Student: The target is a carrier domain-containing protein from an unclassified Pseudomonas, possibly just one domain of it: MEAKVVGLIEEAMEADEGTLTVDQALDWDSIALVTFMAMADEHLNKTLSASRLNKCVTVRDVITLVSE

The starting antibody Fv, numbered sequentially along each chain, is: VH: EVQLQQSGAELVRPGASVKLSCTASGFSITDYAIHWVKQRPEQGLEWIGRIIPKRNNIRYAPKFQDKATITADTSSNTAYLQLSSLTSEDTAVYYCTRSPITFFFLLDYWGQGTTLTVSS VL: DIQMTQTTSSLSASLGDRVTISCRASQDLLKLLNWYQQKPDGTVKLLIYYTNKLQSGVPSRFSGSGSGTDYSLTISNLEQEDIATYFCQQGYELPPTFGGGTKVEIK

In silico complex, binder last:
């Protein structure tokens, strides 16, 4: 689950595979944010709140939100 | 040329069901999400739901969860909207529209609309 | 759901005029705001996405601006073919929601 979520974040941000760490600050724009929401819906069957996702600061925060 | 061709106008009685179709040309529906939107003069445009045919992944707005059934047939490149237990509130124009799978709030091409009239 | 408000439901303008249509959201959209044109025959086309990005094939007289909760669509030189109803739509959260529309007519 954790590695899968990190991979989707990397894809949404157009970052190279394996370059993000869980404690890394999440520096994404609103396009990357909604792209990740679409991927979580498709690949994880999770409907995420954009406003909650926008409050995430680190990659770990996103992993925690998806795991709820 | 990207096109979404919708089925013709329907006149149906309350309590019946109807199945509306949306046939794509110029692209494969397996590469996109297909959405349905309802339009009434006083309630405006309302998103019903969407299907991602590649994975048969379907989402509905809560309001339409018990009213609408969205399906697709990839062999005919066609998406469908079935509406059940029809009432006068279902009288509307229904549009199909597409979006990229990874940007499903961007409704970039629209069908011509299908008018549904539910009348006693 | 995010409420989208287009306060002006109808406006009349002359050919060649600059027309501006406003749209307000009930919360910050982070610029995830799209504009659609519905012609009198019911045909719907995407004009602008992500606040100010012009869809392919859309004339350059159309432009968009805004941020936060306040957005606008501008037609710099109104033409006869621009008679239509214009809708804003937020692309920030499910369900995507639309403004009530602004009908543009030639006087």
């Amino acid at each position: 689950m954790e590695a899968k979520v990190v991979g989707l974040i990397e894809e949404a941000m157009e970052a190279d595979e394996g370059t993000l760490t869980v404690d890394q600050a999440l520096d994404w724009d609103s396009i990357a944010l909604v792209t990740f929401m679409a991927m979580a819906d498709e690949h994880l069957n999770k409907t995420l709140s954009a406003s909650r996702l926008n409050k995430c600061v680190t990659v770990r925060d996103v992993i925690t939100l998806v795991s709820e | 040329e990207v096109q979404l061709q919708q089925s013709g106008a329907e006149l149906v009685r309350p309590g019946a069901s109807v199945k509306l179709s949306c046939t794509a040309s110029g692209f494969s529906i397996t590469d996109y999400a297909i959405h349905w939107v309802k339009q009434r003069p006083e309630q405006g445009l309302e998103w019903i739901g969407r299907i991602i045919p590649k994975r048969n992944n379907i989402r509905y707005a809560p309001k339409f969860q018990d009213k609408a059934t969205i399906t697709a047939d990839t062999s005919s490149n066609t998406a469908y909207l079935q509406l059940s237990s029809l009432t006068s509130e279902d009288t509307a124009v229904y549009y199909c529209t597409r979006s990229p799978i990874t940007f499903f709030f961007l409704l970039d091409y629209w069908g011509q609309g299908t008018t549904l009239t539910v009348s006693s | 759901d995010i409420q989208m408000t287009q306060t002006t439901s109808s406006l009349s303008a002359s050919l060649g005029d600059r027309v501006t249509i406003s749209c307000r959201a009930s919360q910050d959209l982070l610029k995830l705001l799209n504009w659609y044109q519905q012609k009198p025959d019911g045909t719907v086309k995407l004009l602008i996405y992500y606040t100010n990005k012009l869809q392919s094939g859309v004339p350059s007289r159309f432009s968009g601006s805004g941020s936060g909760t306040d957005y606008s669509l501008t037609i710099s030189n109104l033409e006869q073919e621009d008679i239509a109803t214009y809708f804003c739509q937020q692309g920030y959260e499910l369900p995507p929601t639309f403004g009530g529309g602004t009908k543009v007519e030639i006087k």

All structures and binding effects here are computed, not measured.

The first trial is light-chain Y50W. In CDR-L2, Y50 hydrogen-bonds to target S30 and rests against target I31. What does tryptophan do?

Tutor: It is expected to hurt, so the starting design remains the parent sequence. No reliable binding arrangement emerges, but the larger ring, lacking tyrosine's hydroxyl, may fit poorly beside those residues.

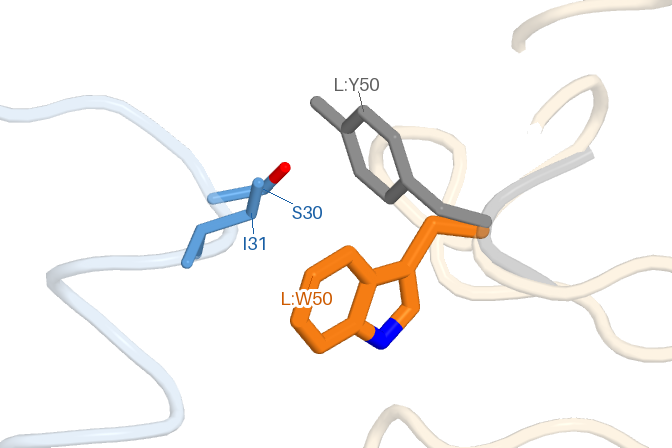
Light-chain Y50W near target S30 and I31, with the old side chain gray, the new one orange and target residues blue. Dashes in these pictures mark polar contacts in a single prediction; the text follows the consensus of the predictions, so the two can differ.

Student: What about light-chain Y50W with heavy-chain R59H + F104V? R59, in CDR-H2, forms a salt bridge with target D41 and a hydrogen bond with target N45. F104, in CDR-H3, lies against target A38.

Tutor: Predicted affinity decreases, and the complex is too uncertain to read. Histidine is shorter than arginine and mostly neutral, while valine covers less surface than phenylalanine. Either could matter, but Y50W is already unfavorable alone.

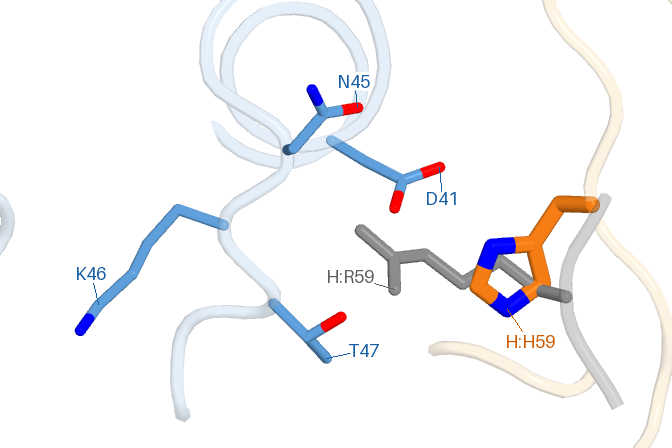
Heavy-chain R59H with target D41, N45, K46 and T47.

Student: Next is heavy-chain N57Q with light-chain G91L + Y92V. N57 hydrogen-bonds to the backbone of target D41. In CDR-L3, G91 grazes target V34, while Y92 contacts target A50 and S51 and hydrogen-bonds to the A50 backbone.

Tutor: The set is predicted to be tolerated, with no real change, and is not kept. Q57 retains the backbone bond and reaches target E42, while L91 only brushes target V34 and M37. V92 still rests on target A50 and bonds to it backbone to backbone, which needs no particular side chain. Elsewhere, gains and losses may cancel: heavy-chain R55 gains a bond to target H43, for example, while light-chain Y50 loses its bond to target S30.

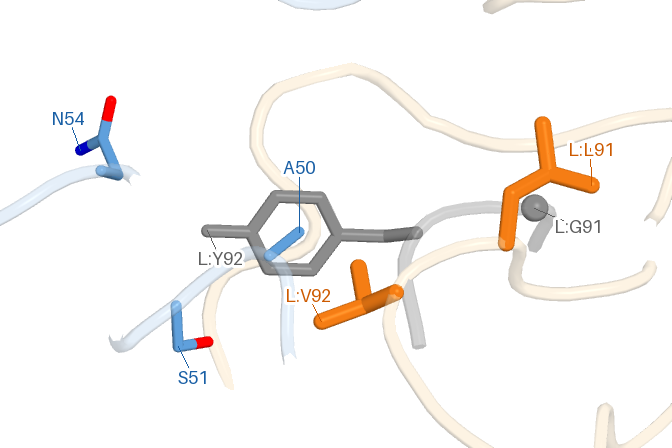
Light-chain Y92V + G91L with target A50, S51 and N54.

Student: Suppose light-chain Y92F joins heavy-chain F105V. Y92 sits on target A50 and S51, and F105 has no consistent target contact.

Tutor: That pair is expected to hurt, and its placement is unclear. One mutation removes a hydroxyl and the other a ring that might support CDR-H3, but their effects cannot be separated.

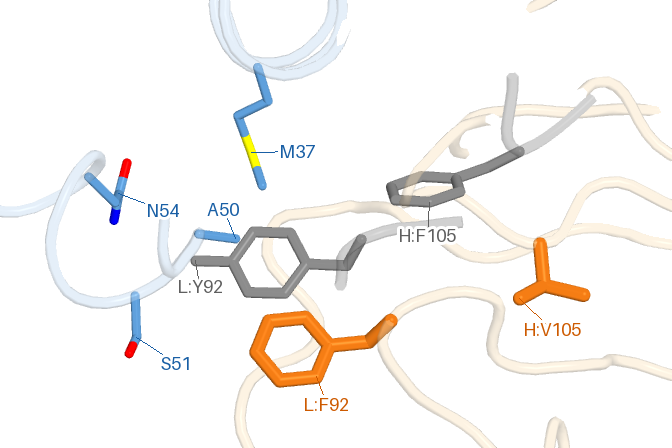
Light-chain Y92F and heavy-chain F105V with target M37, A50, S51 and N54.

Student: How about heavy-chain R55V + F104E with light-chain G91Q? R55 lies against target E42 and forms a salt bridge with it. F104 covers target A38, and G91 skims target V34.

Tutor: Predicted affinity decreases sharply, with no dependable model of the complex. Valine cannot make the salt bridge, and glutamate would bring negative charge to a nonpolar patch near target D41. Both are plausible contributors.

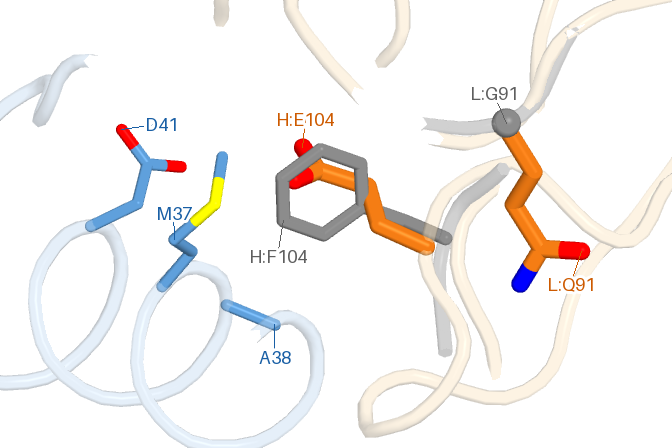
Heavy-chain F104E and light-chain G91Q, overlaid on the earlier design's pose, with target M37, A38 and D41.

Student: And light-chain L30R + Y50F + L94V? L30, in CDR-L1, touches target S30 and N54, with a backbone hydrogen bond to S30. Y50 meets target S30 and I31, and L94 just reaches target T47.

Tutor: This is predicted to be severely damaging. The new contacts cannot be trusted, though a long, charged arginine may suit the leucine's site poorly, and phenylalanine cannot make tyrosine's side-chain hydrogen bond.

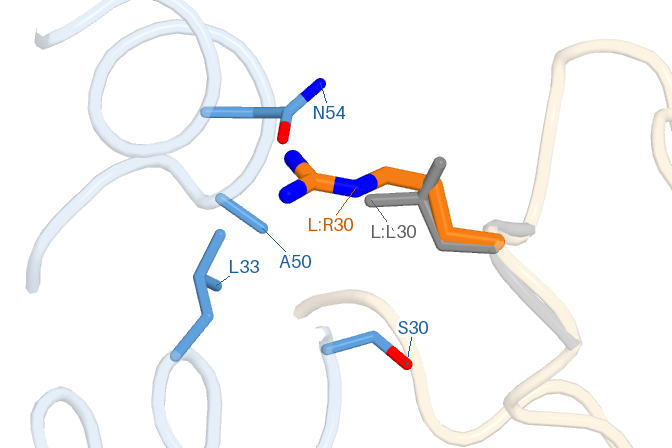
Light-chain L30R, overlaid on the earlier design's pose, with target S30, L33, A50 and N54.

Student: Now take heavy-chain R55G + R59H + T102I. The arginines pair with target E42 and D41, respectively, and T102, in CDR-H3, leans on target M39.

Tutor: Predicted affinity decreases, and the binding geometry is unresolved. Removing two positive charges opposite an acidic patch is a likely cause, which leaves the isoleucine's own effect unknown.

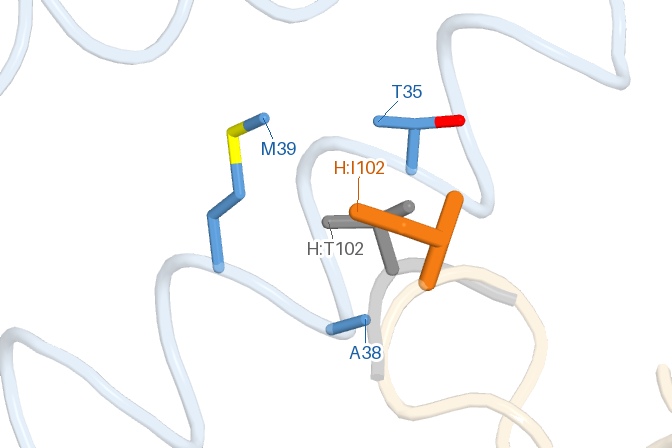
Heavy-chain T102I with target T35, A38 and M39.

Student: What if heavy-chain T102G alone changes that contact with target M39?

Tutor: It is expected to hurt. There is no firm structure to inspect, but glycine leaves no side chain to meet the methionine and may loosen the loop.

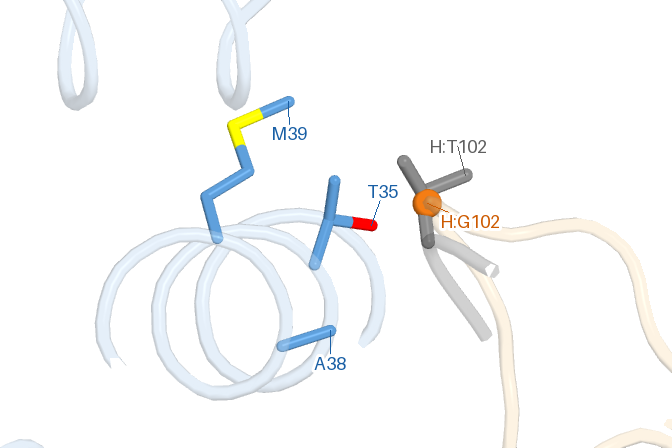
Heavy-chain T102G with target T35, A38 and M39.

Student: Then comes light-chain Y92I + E93S. Both original residues touch target A50 and bond to its backbone. Y92 also contacts target S51, and E93 hydrogen-bonds to target S49.

Tutor: The pair is predicted to be damaging, and its contacts are uncertain. Since valine at light-chain 92 is tolerated in another combination, suspicion falls partly on the short serine, which may not reach target S49.

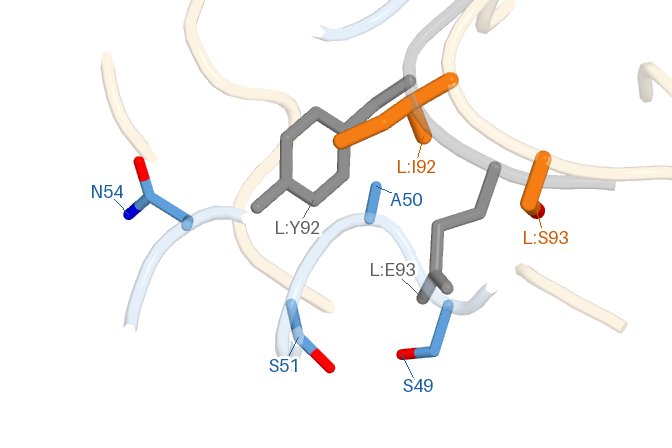
Light-chain Y92I + E93S with target S49, A50, S51 and N54.

Student: What happens with heavy-chain N57H + F103N? N57 bonds to the backbone of target D41, and F103 presses against target V34.

Tutor: Predicted affinity increases, and this becomes the parent sequence. H57 rests on target D41 and hydrogen-bonds to target N45. N103 only grazes target V34 and A38, but heavy-chain F105 now covers V34, and light-chain E93 fits against target S49. Histidine's polar ring may suit its site while F105 takes over the lost packing, though neither mutation is tested alone.

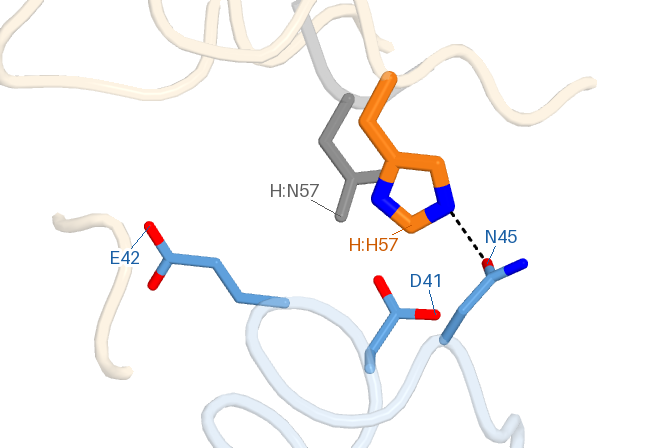
Heavy-chain N57H with target D41, E42 and N45.

Student: On that parent sequence, consider heavy-chain I52S + R55H with light-chain L30P. I52 makes no lasting contact, R55 has its salt bridge to target E42, and L30 meets target S30 and N54.

Tutor: These are expected to help greatly, and all three carry forward. S52 adds a hydrogen bond to target E42, and H55 lies against it without the salt bridge. P30 keeps the packing and backbone bond with target S30 but loses N54. Heavy-chain H57 shifts to bond with the target D41 backbone and rest on N45. A small hydroxyl probably serves the carboxylate better than isoleucine does, and proline may stiffen CDR-L1, but the credit belongs to the set.

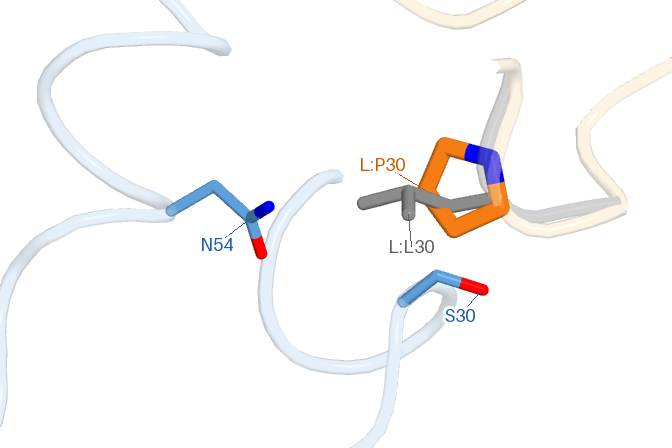
Light-chain L30P with target S30 and N54.

Student: Next, heavy-chain R59K + I101L with light-chain Y50N. R59 now engages target D41, N45 and T47. I101 lies against target E42, and Y50 meets target S30 and I31.

Tutor: Predicted affinity decreases steeply. L101 keeps its contact, but K59 only rests on target T47, losing the salt bridge and hydrogen bonds, and N50 hardly reaches target I31. Charge alone seems insufficient at heavy-chain 59, where arginine's broad tip can serve several partners, although losing the tyrosine may also contribute.

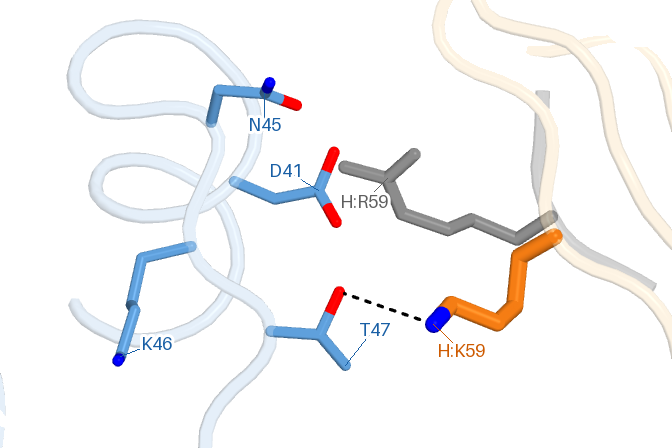
Heavy-chain R59K with target D41, N45, K46 and T47.

Student: What of heavy-chain S52N + H57Y with light-chain P30I? S52 bonds to target E42, and P30 holds target S30. H57 bonds to the target D41 backbone and touches E42 and N45.

Tutor: The combination is expected to hurt. N52 and I30 preserve their predecessors' contacts, but Y57 keeps only target N45. Heavy-chain H55 gains a bond to target E42, and heavy-chain F104 reaches target M37, apparently without making up the loss. The missing backbone bond is one candidate cause, and a more flexible CDR-L1 is another.

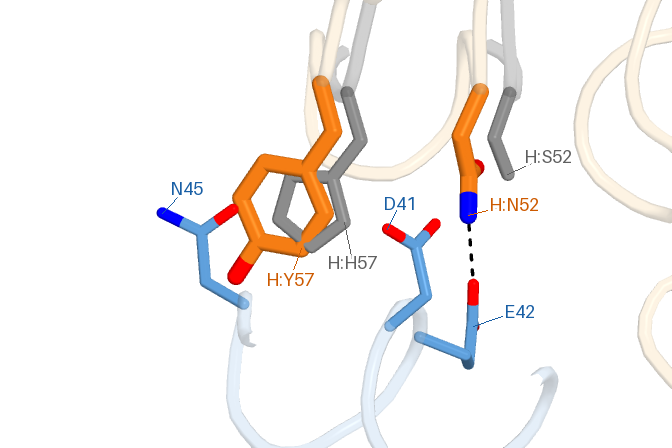
Heavy-chain H57Y + S52N with target D41, E42 and N45.

Student: Heavy-chain R50, in CDR-H2, also forms a salt bridge with target D41. How does R50L fare?

Tutor: It is predicted to be highly damaging. L50 makes no stable target contact. Heavy-chain H57 and R59 draw closer to target D41, with H57 giving up its packing on target N45. Because this mutation stands alone, it strongly suggests that the aspartate needs this positive partner.

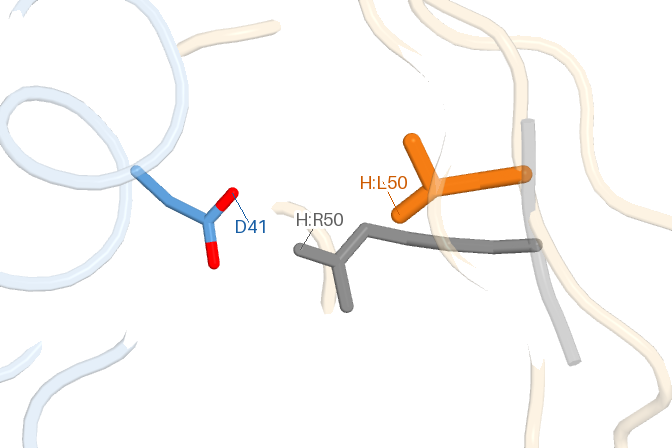
Heavy-chain R50L with target D41.

Student: And light-chain Y92R, where the tyrosine now simply rests on target A50?

Tutor: Predicted affinity decreases by a wide margin. R92 makes only glancing contact with target M37, A50 and N54. It probably trades useful packing for a charge with no acidic partner.

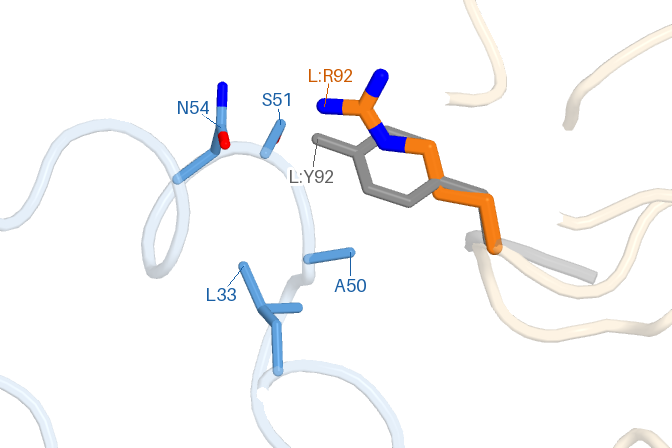
Light-chain Y92R with target L33, A50, S51 and N54.

Student: What about heavy-chain T102K? In this parent sequence, T102 only brushes target V34, T35 and A38.

Tutor: It is predicted to be advantageous and is kept. K102 forms a salt bridge with target E11 and lies along target T35 and M39. Heavy-chain H55 also gains a bond to target E42, while heavy-chain F104 and light-chain L94 settle against target M37. Lysine's length likely lets its carbons pack while its charge reaches the glutamate, neither of which glycine could do.

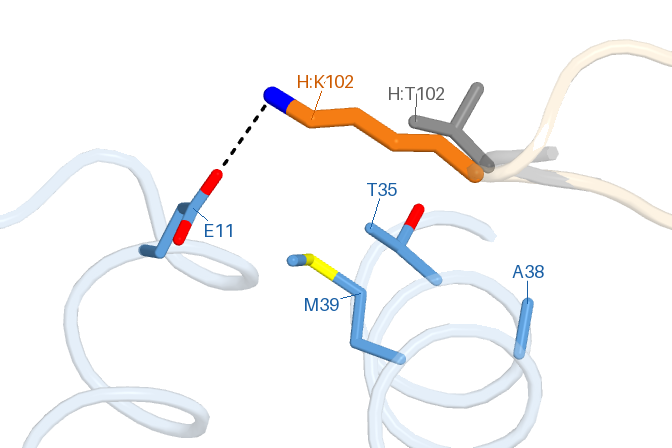
Heavy-chain T102K with target E11, T35, A38 and M39.

Student: Which design comes out best overall?

Tutor: The one carrying heavy-chain I52S + R55H + N57H + T102K + F103N and light-chain L30P. Its predicted affinity is far above the starting design's, and its interface is modelled with confidence: VH: EVQLQQSGAELVRPGASVKLSCTASGFSITDYAIHWVKQRPEQGLEWIGRISPKHNHIRYAPKFQDKATITADTSSNTAYLQLSSLTSEDTAVYYCTRSPIKNFFLLDYWGQGTTLTVSS VL: DIQMTQTTSSLSASLGDRVTISCRASQDLPKLLNWYQQKPDGTVKLLIYYTNKLQSGVPSRFSGSGSGTDYSLTISNLEQEDIATYFCQQGYELPPTFGGGTKVEIK

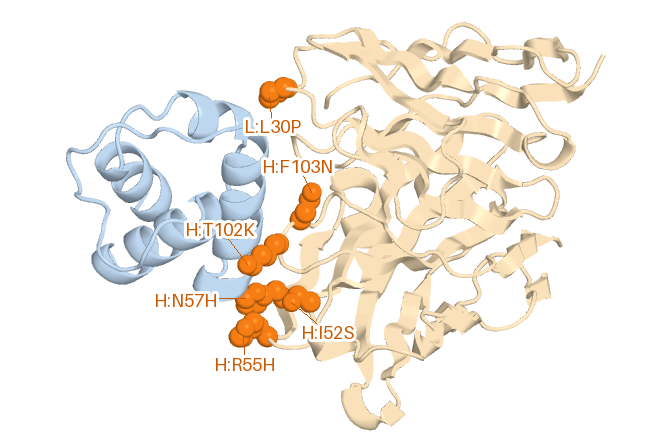
The final complex, with the target pale blue, the binder pale orange and side chains that differ from the start as orange spheres.

Student: So what does this target want from a binder?

Tutor: The predictions favor positive charge where it meets an acid: heavy-chain R50 and R59 at target D41, and heavy-chain K102 at target E11. Around target E42 and N45, they favor compact hydrogen-bonding side chains, as in heavy-chain S52, H55 and H57, although these arrive in combinations.

The target's nonpolar V34, M37 and A38 are covered by hydrophobic residues: heavy-chain F104 and F105, and light-chain L32 and L94. The light chain also supplies P30 at target S30, Y50 at target I31, Y92 at target A50, and E93 to hydrogen-bond with target S49 and the A50 backbone.

The clearest things to avoid are leucine at heavy-chain 50, glycine at heavy-chain 102, tryptophan at light-chain 50 and arginine at light-chain 92. With less certainty, the predictions also disfavor replacing heavy-chain R59, even with lysine, or putting an acid at heavy-chain 104.